The site on monothiol glutaredoxin-S7 from Arabidopsis thaliana poses a problem of mixed chemistry. Its helices and loops set methionines, cysteines and leucines among polar and charged groups, so a binder has to cover greasy surface without stranding hydrogen-bonding partners.

The target sequence is: MEKLQKMTSEKSLVIFSKNSCCMSHTIKTLFLDLGVNPTIYELDEINRGKEIEQALAQLGCSPTVPVVFIGGQLVGGANQVMSLHLNRSLIPMLKRVGALWL

The starting design is an 88-residue helical minibinder: SLMRRFLRLLRRAIRLARELEAMPNPSDRDAKRVLRAARRVQRAFERVMKSPYVSKKDKRYAERELDRKIPFAFMVILGAIRRLAANQ

All structures and outcomes here are computed rather than measured, with each effect judged from a model's rating of the predicted interface.

The first mutant combines Q42E in the binder's second helix with I70M in its third, and predicted binding is stronger. Gln42 only grazes target Ser62 and Asn79, whereas Glu42 hydrogen-bonds to Asn79, whose amide suits a carboxylate. Met70 makes less contact with target Met23 than isoleucine does, but binder Asp67 settles against target Cys21 and Cys22 and bonds to the Met23 backbone. Either swap could be responsible, and both enter the working design.

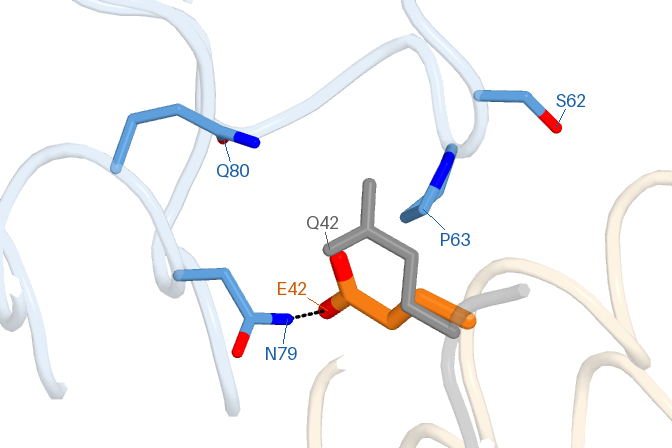
Q42E is shown with the old side chain in gray, the new one in orange, and target Ser62, Pro63, Asn79 and Gln80 in blue. Here and below, any dashes link polar atoms that lie close in one sampled model; the description keeps to bonds found in a majority of the models.

With D67W and F74I, predicted binding is far weaker. The binder can no longer be placed reliably, so only the old contacts offer clues. Tryptophan cannot reproduce Asp67's hydrogen bonds to the backbone of target Cys22 and Met23, and isoleucine probably cannot span target Met23, Ala78, Asn79 and Met82 as the Phe74 ring does.

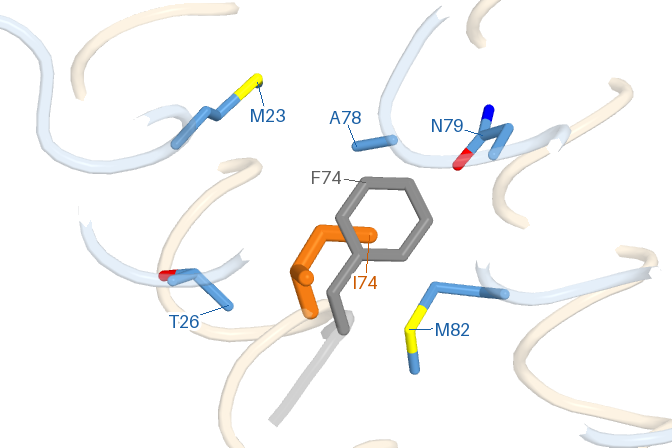
F74I is shown with target Met23, Thr26, Ala78, Asn79 and Met82.

Pairing E42F with M70E also weakens predicted binding sharply, leaving the pose uncertain. Phenylalanine gives up the hydrogen bond to target Asn79, while glutamate puts a charge near the nonpolar target Met23. Either mismatch could be costly.

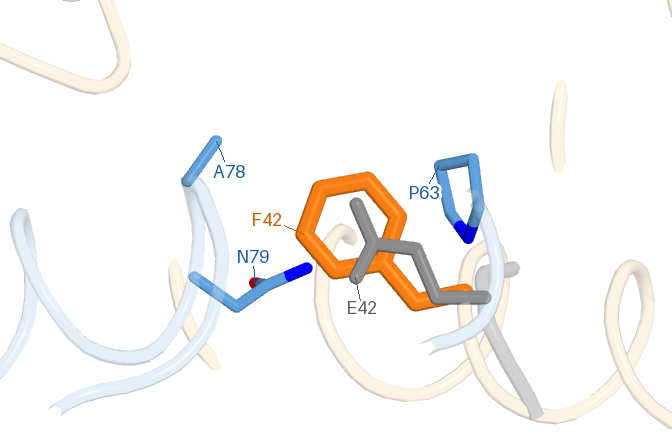
E42F, laid onto the earlier design's pose, appears beside target Pro63, Ala78 and Asn79.

R39T, in the second helix, leaves predicted binding about the same. Arg39 lies against target Asn79 and the shorter threonine hardly reaches it, which suggests that this contact contributes little. The working design keeps arginine.

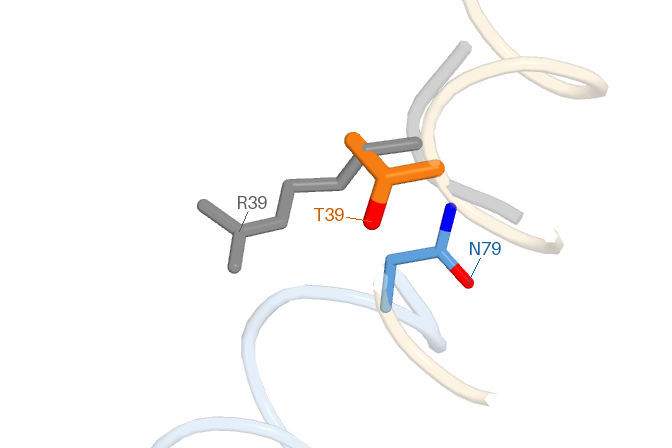
R39T is shown next to target Asn79.

The mutant carrying F74D and R82Y is predicted to bind far more weakly, with no dependable pose. Aspartate replaces a ring lying against target Met23 and Met82 with a small charged group, and tyrosine cannot form Arg82's salt bridge to target Asp33. The third helix thus gives up two plausible anchors at once.

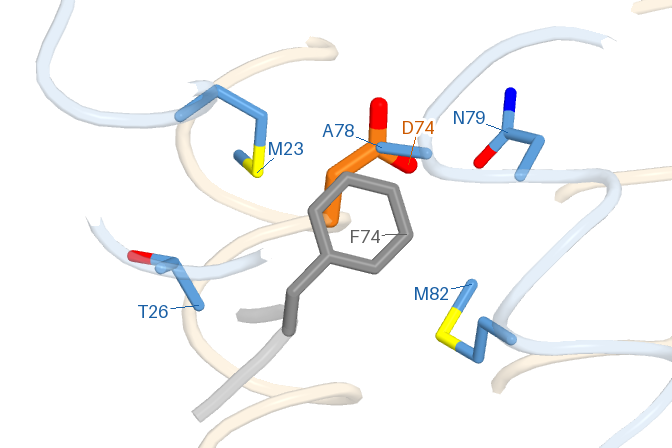
F74D is drawn among target Met23, Thr26, Ala78, Asn79 and Met82.

L35F with I81Y gives weaker predicted binding. Phe35 adds target Asn79 and Leu86 to leucine's contacts with Met82 and Ser83, while Tyr81 keeps target Leu86 but loses His85. Binder Ile77 gains contact with Leu86, yet binder Ala31 and Lys32 lose it, and the salt bridge from Asp28 to target Arg88 disappears. The larger rings may be crowding out their neighbours.

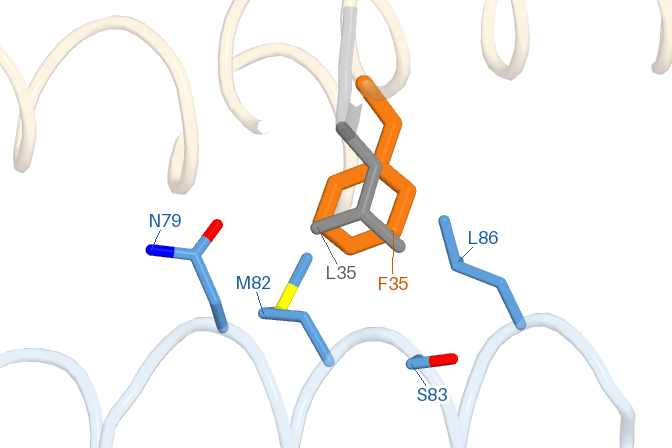
L35F is shown with target Asn79, Met82, Ser83 and Leu86.

When D67M accompanies F74D, predicted binding is much weaker and the model cannot settle on an arrangement. Methionine lacks the carboxylate that bonds to the target backbone, and aspartate again brings charge to the target's methionines. Both swaps appear to invert the chemistry their surroundings suit.

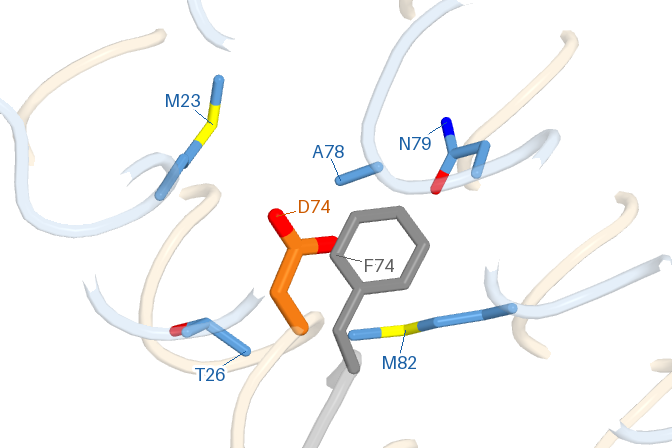
The F74D swap appears with target Met23, Thr26, Ala78, Asn79 and Met82.

E42Q and L66S together make predicted binding far weaker. Glutamine loses the hydrogen bond to target Asn79, and serine abandons Leu66's contact with target Pro63. Binder Phe45 also leaves Pro63, and Asp67 loses target Cys21 and its bond to the Cys22 backbone, suggesting a wider loosening along the target's loops.

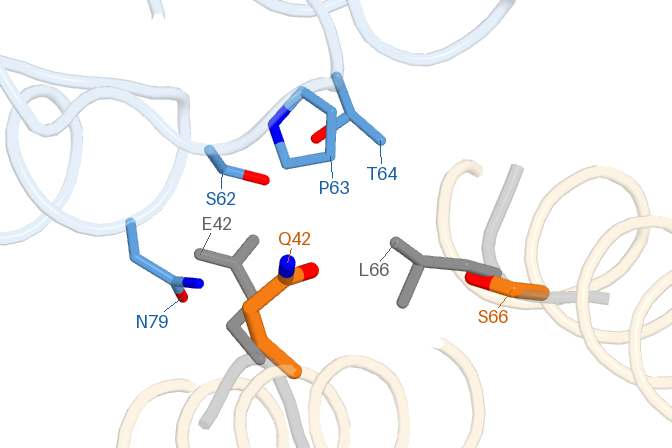
E42Q and L66S are shown with target Ser62, Pro63, Thr64 and Asn79.

Two second-helix swaps, A31I and E46D, make predicted binding far stronger. Ile31 rests on target Leu86 as alanine does, presumably burying more surface. Asp46, though shorter than glutamate, turns a glancing contact with target Ser62 into a hydrogen bond. Elsewhere, the binder's Leu35 backbone bonds to target Asn79 as that leucine leaves Met82 and Ser83, and target Arg88 exchanges its salt bridge with binder Asp28 for a hydrogen bond with binder Gln88. The credit cannot be divided, and both swaps join the working design.

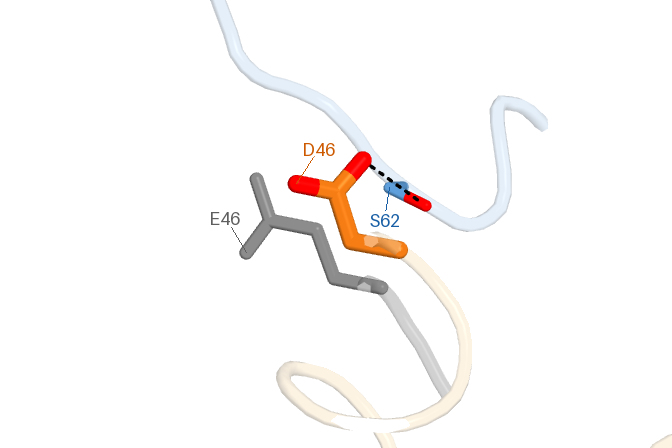
E46D is drawn beside target Ser62.

I81A weakens predicted binding. Ile81, late in the third helix, lies against target His85 and Leu86, while alanine scarcely reaches Leu86. Binder Lys32 also loses that leucine, and the hydrogen bonds from binder Leu35 and Gln88 go. Renewed packing by Leu35 and Glu42 apparently does not compensate.

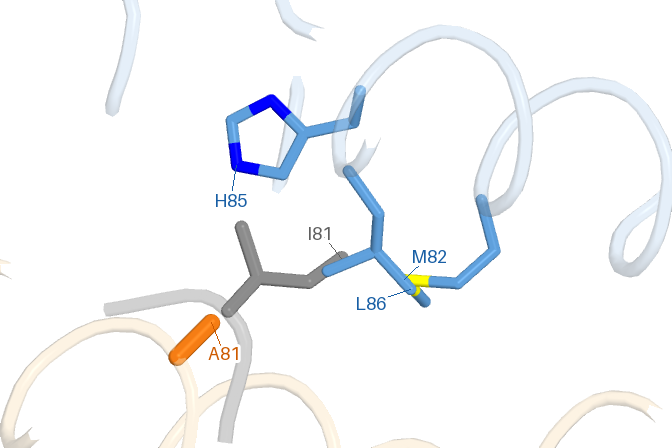
I81A is shown with target Met82, His85 and Leu86.

For L35Q with L66Y, predicted binding is far weaker, and no trustworthy pose emerges. Glutamine introduces a polar side chain where leucine lies against target Asn79, and tyrosine may be too bulky for Leu66's place on target Pro63.

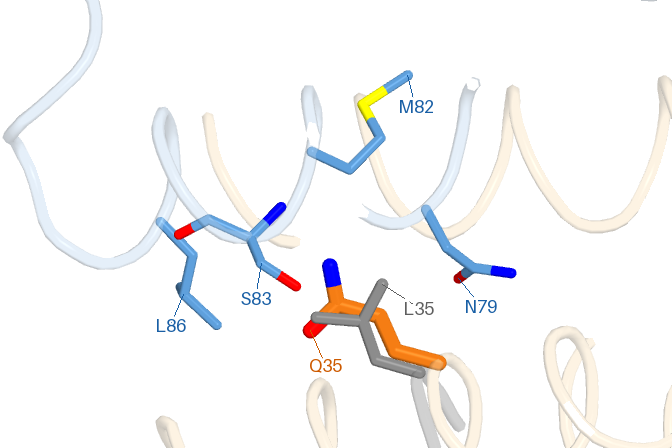
L35Q appears with target Asn79, Met82, Ser83 and Leu86.

A38R plus L78F likewise yields much weaker predicted binding and an unresolved placement. Ala38 sits just within reach of target Asn79, and Leu78 fits against target Leu30 and Met82. Both replacements are larger, so crowding is a reasonable guess.

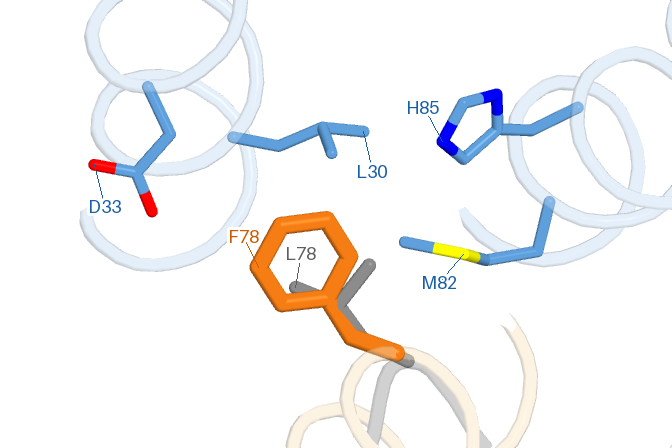
L78F is drawn with target Leu30, Asp33, Met82 and His85.

With D28E, predicted binding is essentially unchanged. The extra methylene lets this second-helix residue lean on target Leu86, which aspartate only brushes, but the contact brings no evident benefit. Asp28 stays.

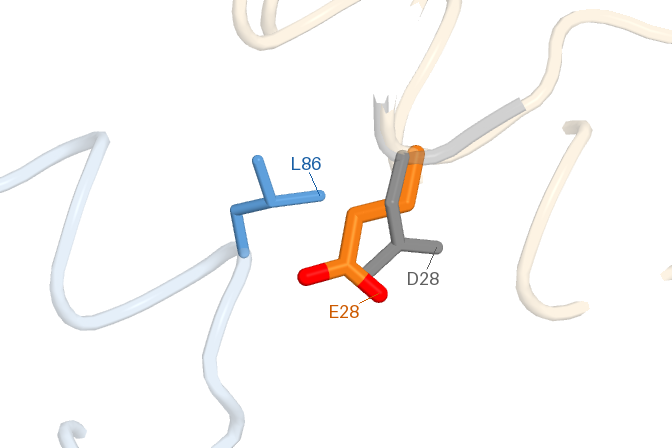
D28E is shown beside target Leu86.

The R39Q and E42N mutant has weaker predicted binding. Gln39 makes a backbone hydrogen bond to target Asn79, and Asn42 bonds to the target Ser62 backbone, where Arg39 and Glu42 now make only marginal contacts. However, binder Leu35 trades its bond to Asn79 for packing nearby, and Ile77 leaves target Met82. The new bonds may come at the expense of the overall fit.

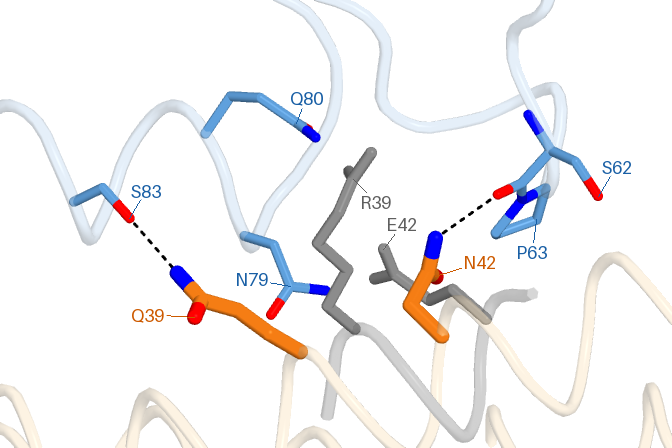
R39Q and E42N appear with target Ser62, Pro63, Asn79, Gln80 and Ser83.

I81N makes little difference to predicted binding. Asparagine keeps contact with target Leu86, though not His85, and binder Lys32 shifts from Leu86 to a hydrogen bond with target Asn87. Set beside the alanine result, this suggests that adequate size matters more here than hydrophobicity, although the new bond may offset some loss. The working design retains isoleucine.

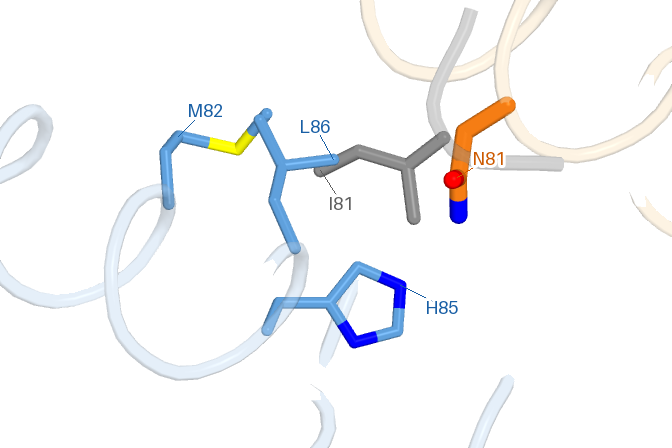
I81N is drawn with target Met82, His85 and Leu86.

I77F alone makes predicted binding far weaker. Ile77 sits against target Met82 from the third helix, and the mutant has no reliable pose. A rigid aromatic ring probably needs more room than this position offers.

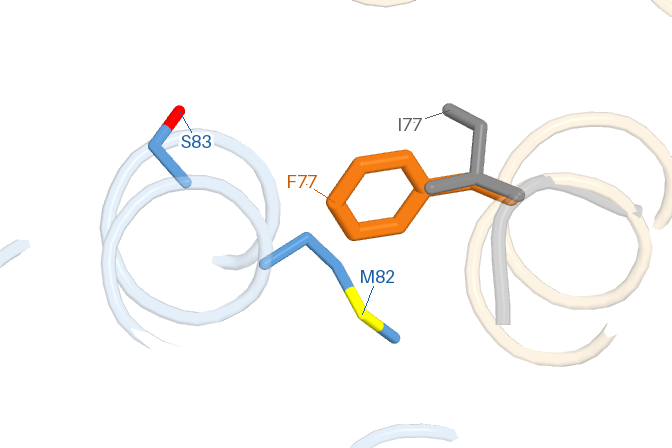
I77F, laid onto the earlier design's pose, is shown with target Met82 and Ser83.

Combining M70I with L84V weakens predicted binding. Either residue at position 70 only skims target Met23, and position 84 moves its faint contact from target Leu86 to Arg88. Binder Asp28 even regains its salt bridge, so the contacts do not explain the loss.

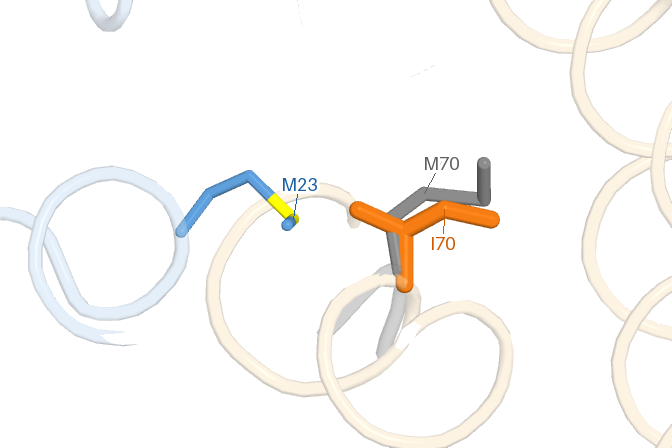
M70I is shown next to target Met23.

With I31L, predicted binding is far weaker. Both isomers contact target Leu86, but binder Gln88 loses its hydrogen bond to target Arg88, and binder Leu35 returns to target Met82 and Ser83. Side-chain branching may influence how the helix sits, though these small shifts hardly account for so large an effect.

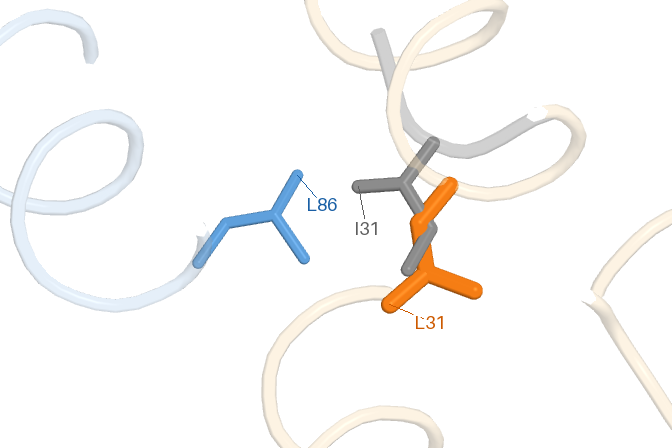
I31L is drawn beside target Leu86.

P71G, in the third helix, strengthens predicted binding. Proline rests on target Cys22 and Met23, whereas glycine makes a backbone hydrogen bond to target Thr26. Binder Leu66 and Met70 now close onto Met23, and Phe74 reaches Thr26. Removing the proline ring frees a backbone amide and plausibly lets the helix sit closer. The swap is kept.

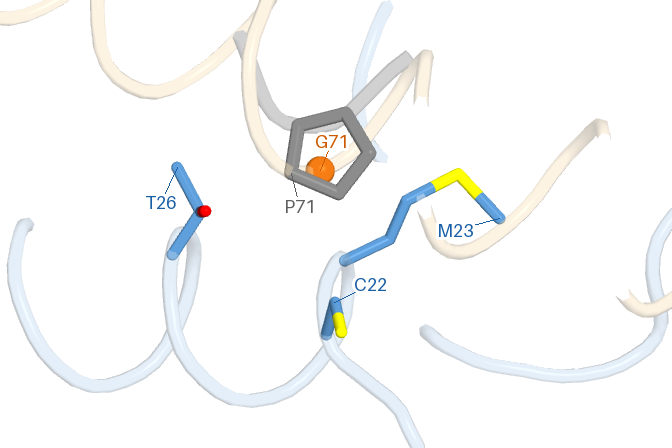
P71G is shown with target Cys22, Met23 and Thr26.

The best design of the series carries A31I, Q42E, E46D, I70M and P71G. Its predicted binding is far stronger than the starting design's, and its interface is modelled with confidence.

Its sequence is: SLMRRFLRLLRRAIRLARELEAMPNPSDRDIKRVLRAARRVERAFDRVMKSPYVSKKDKRYAERELDRKMGFAFMVILGAIRRLAANQ

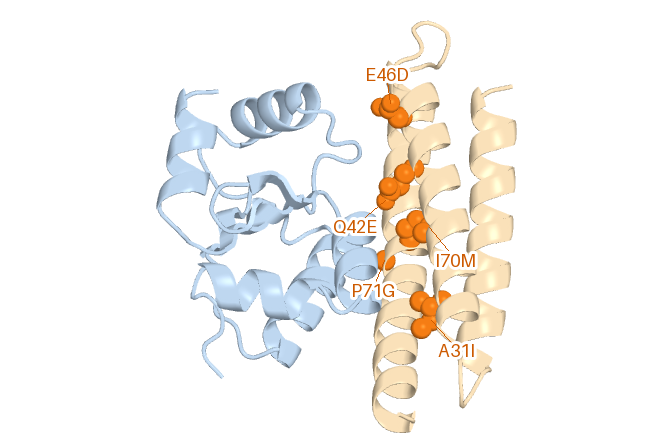
The final complex is shown with the target in pale blue, the binder in pale orange, and side chains that differ from the start as orange spheres.

The predictions favor a hydrophobic centre on the binder's third helix, with Phe74 spanning target Met23 and Met82, Ile77 on Met82, and Leu78 against Leu30 and Met82. Glycine is preferred to proline at 71, with binder Leu66 and Met70 covering target Met23, and Leu66 and Phe45 covering target Pro63. Target Leu86 is best served by isoleucine at binder position 31 and a medium-sized side chain at 81.

Around that centre, the favored design places matched polar groups: Asp67 at the backbone of target Cys22 and Met23, Asp46 at target Ser62, Glu42 near target Asn79, and Arg82 opposite target Asp33. Many of these preferences rest on paired swaps or on contacts alone and remain tentative. The clearest things to avoid, each isolated by a single swap, are phenylalanine at 77, leucine at 31, alanine at 81 and proline at 71. The paired swaps also argue against putting charge on the target's methionines or adding bulk where a leucine already fits.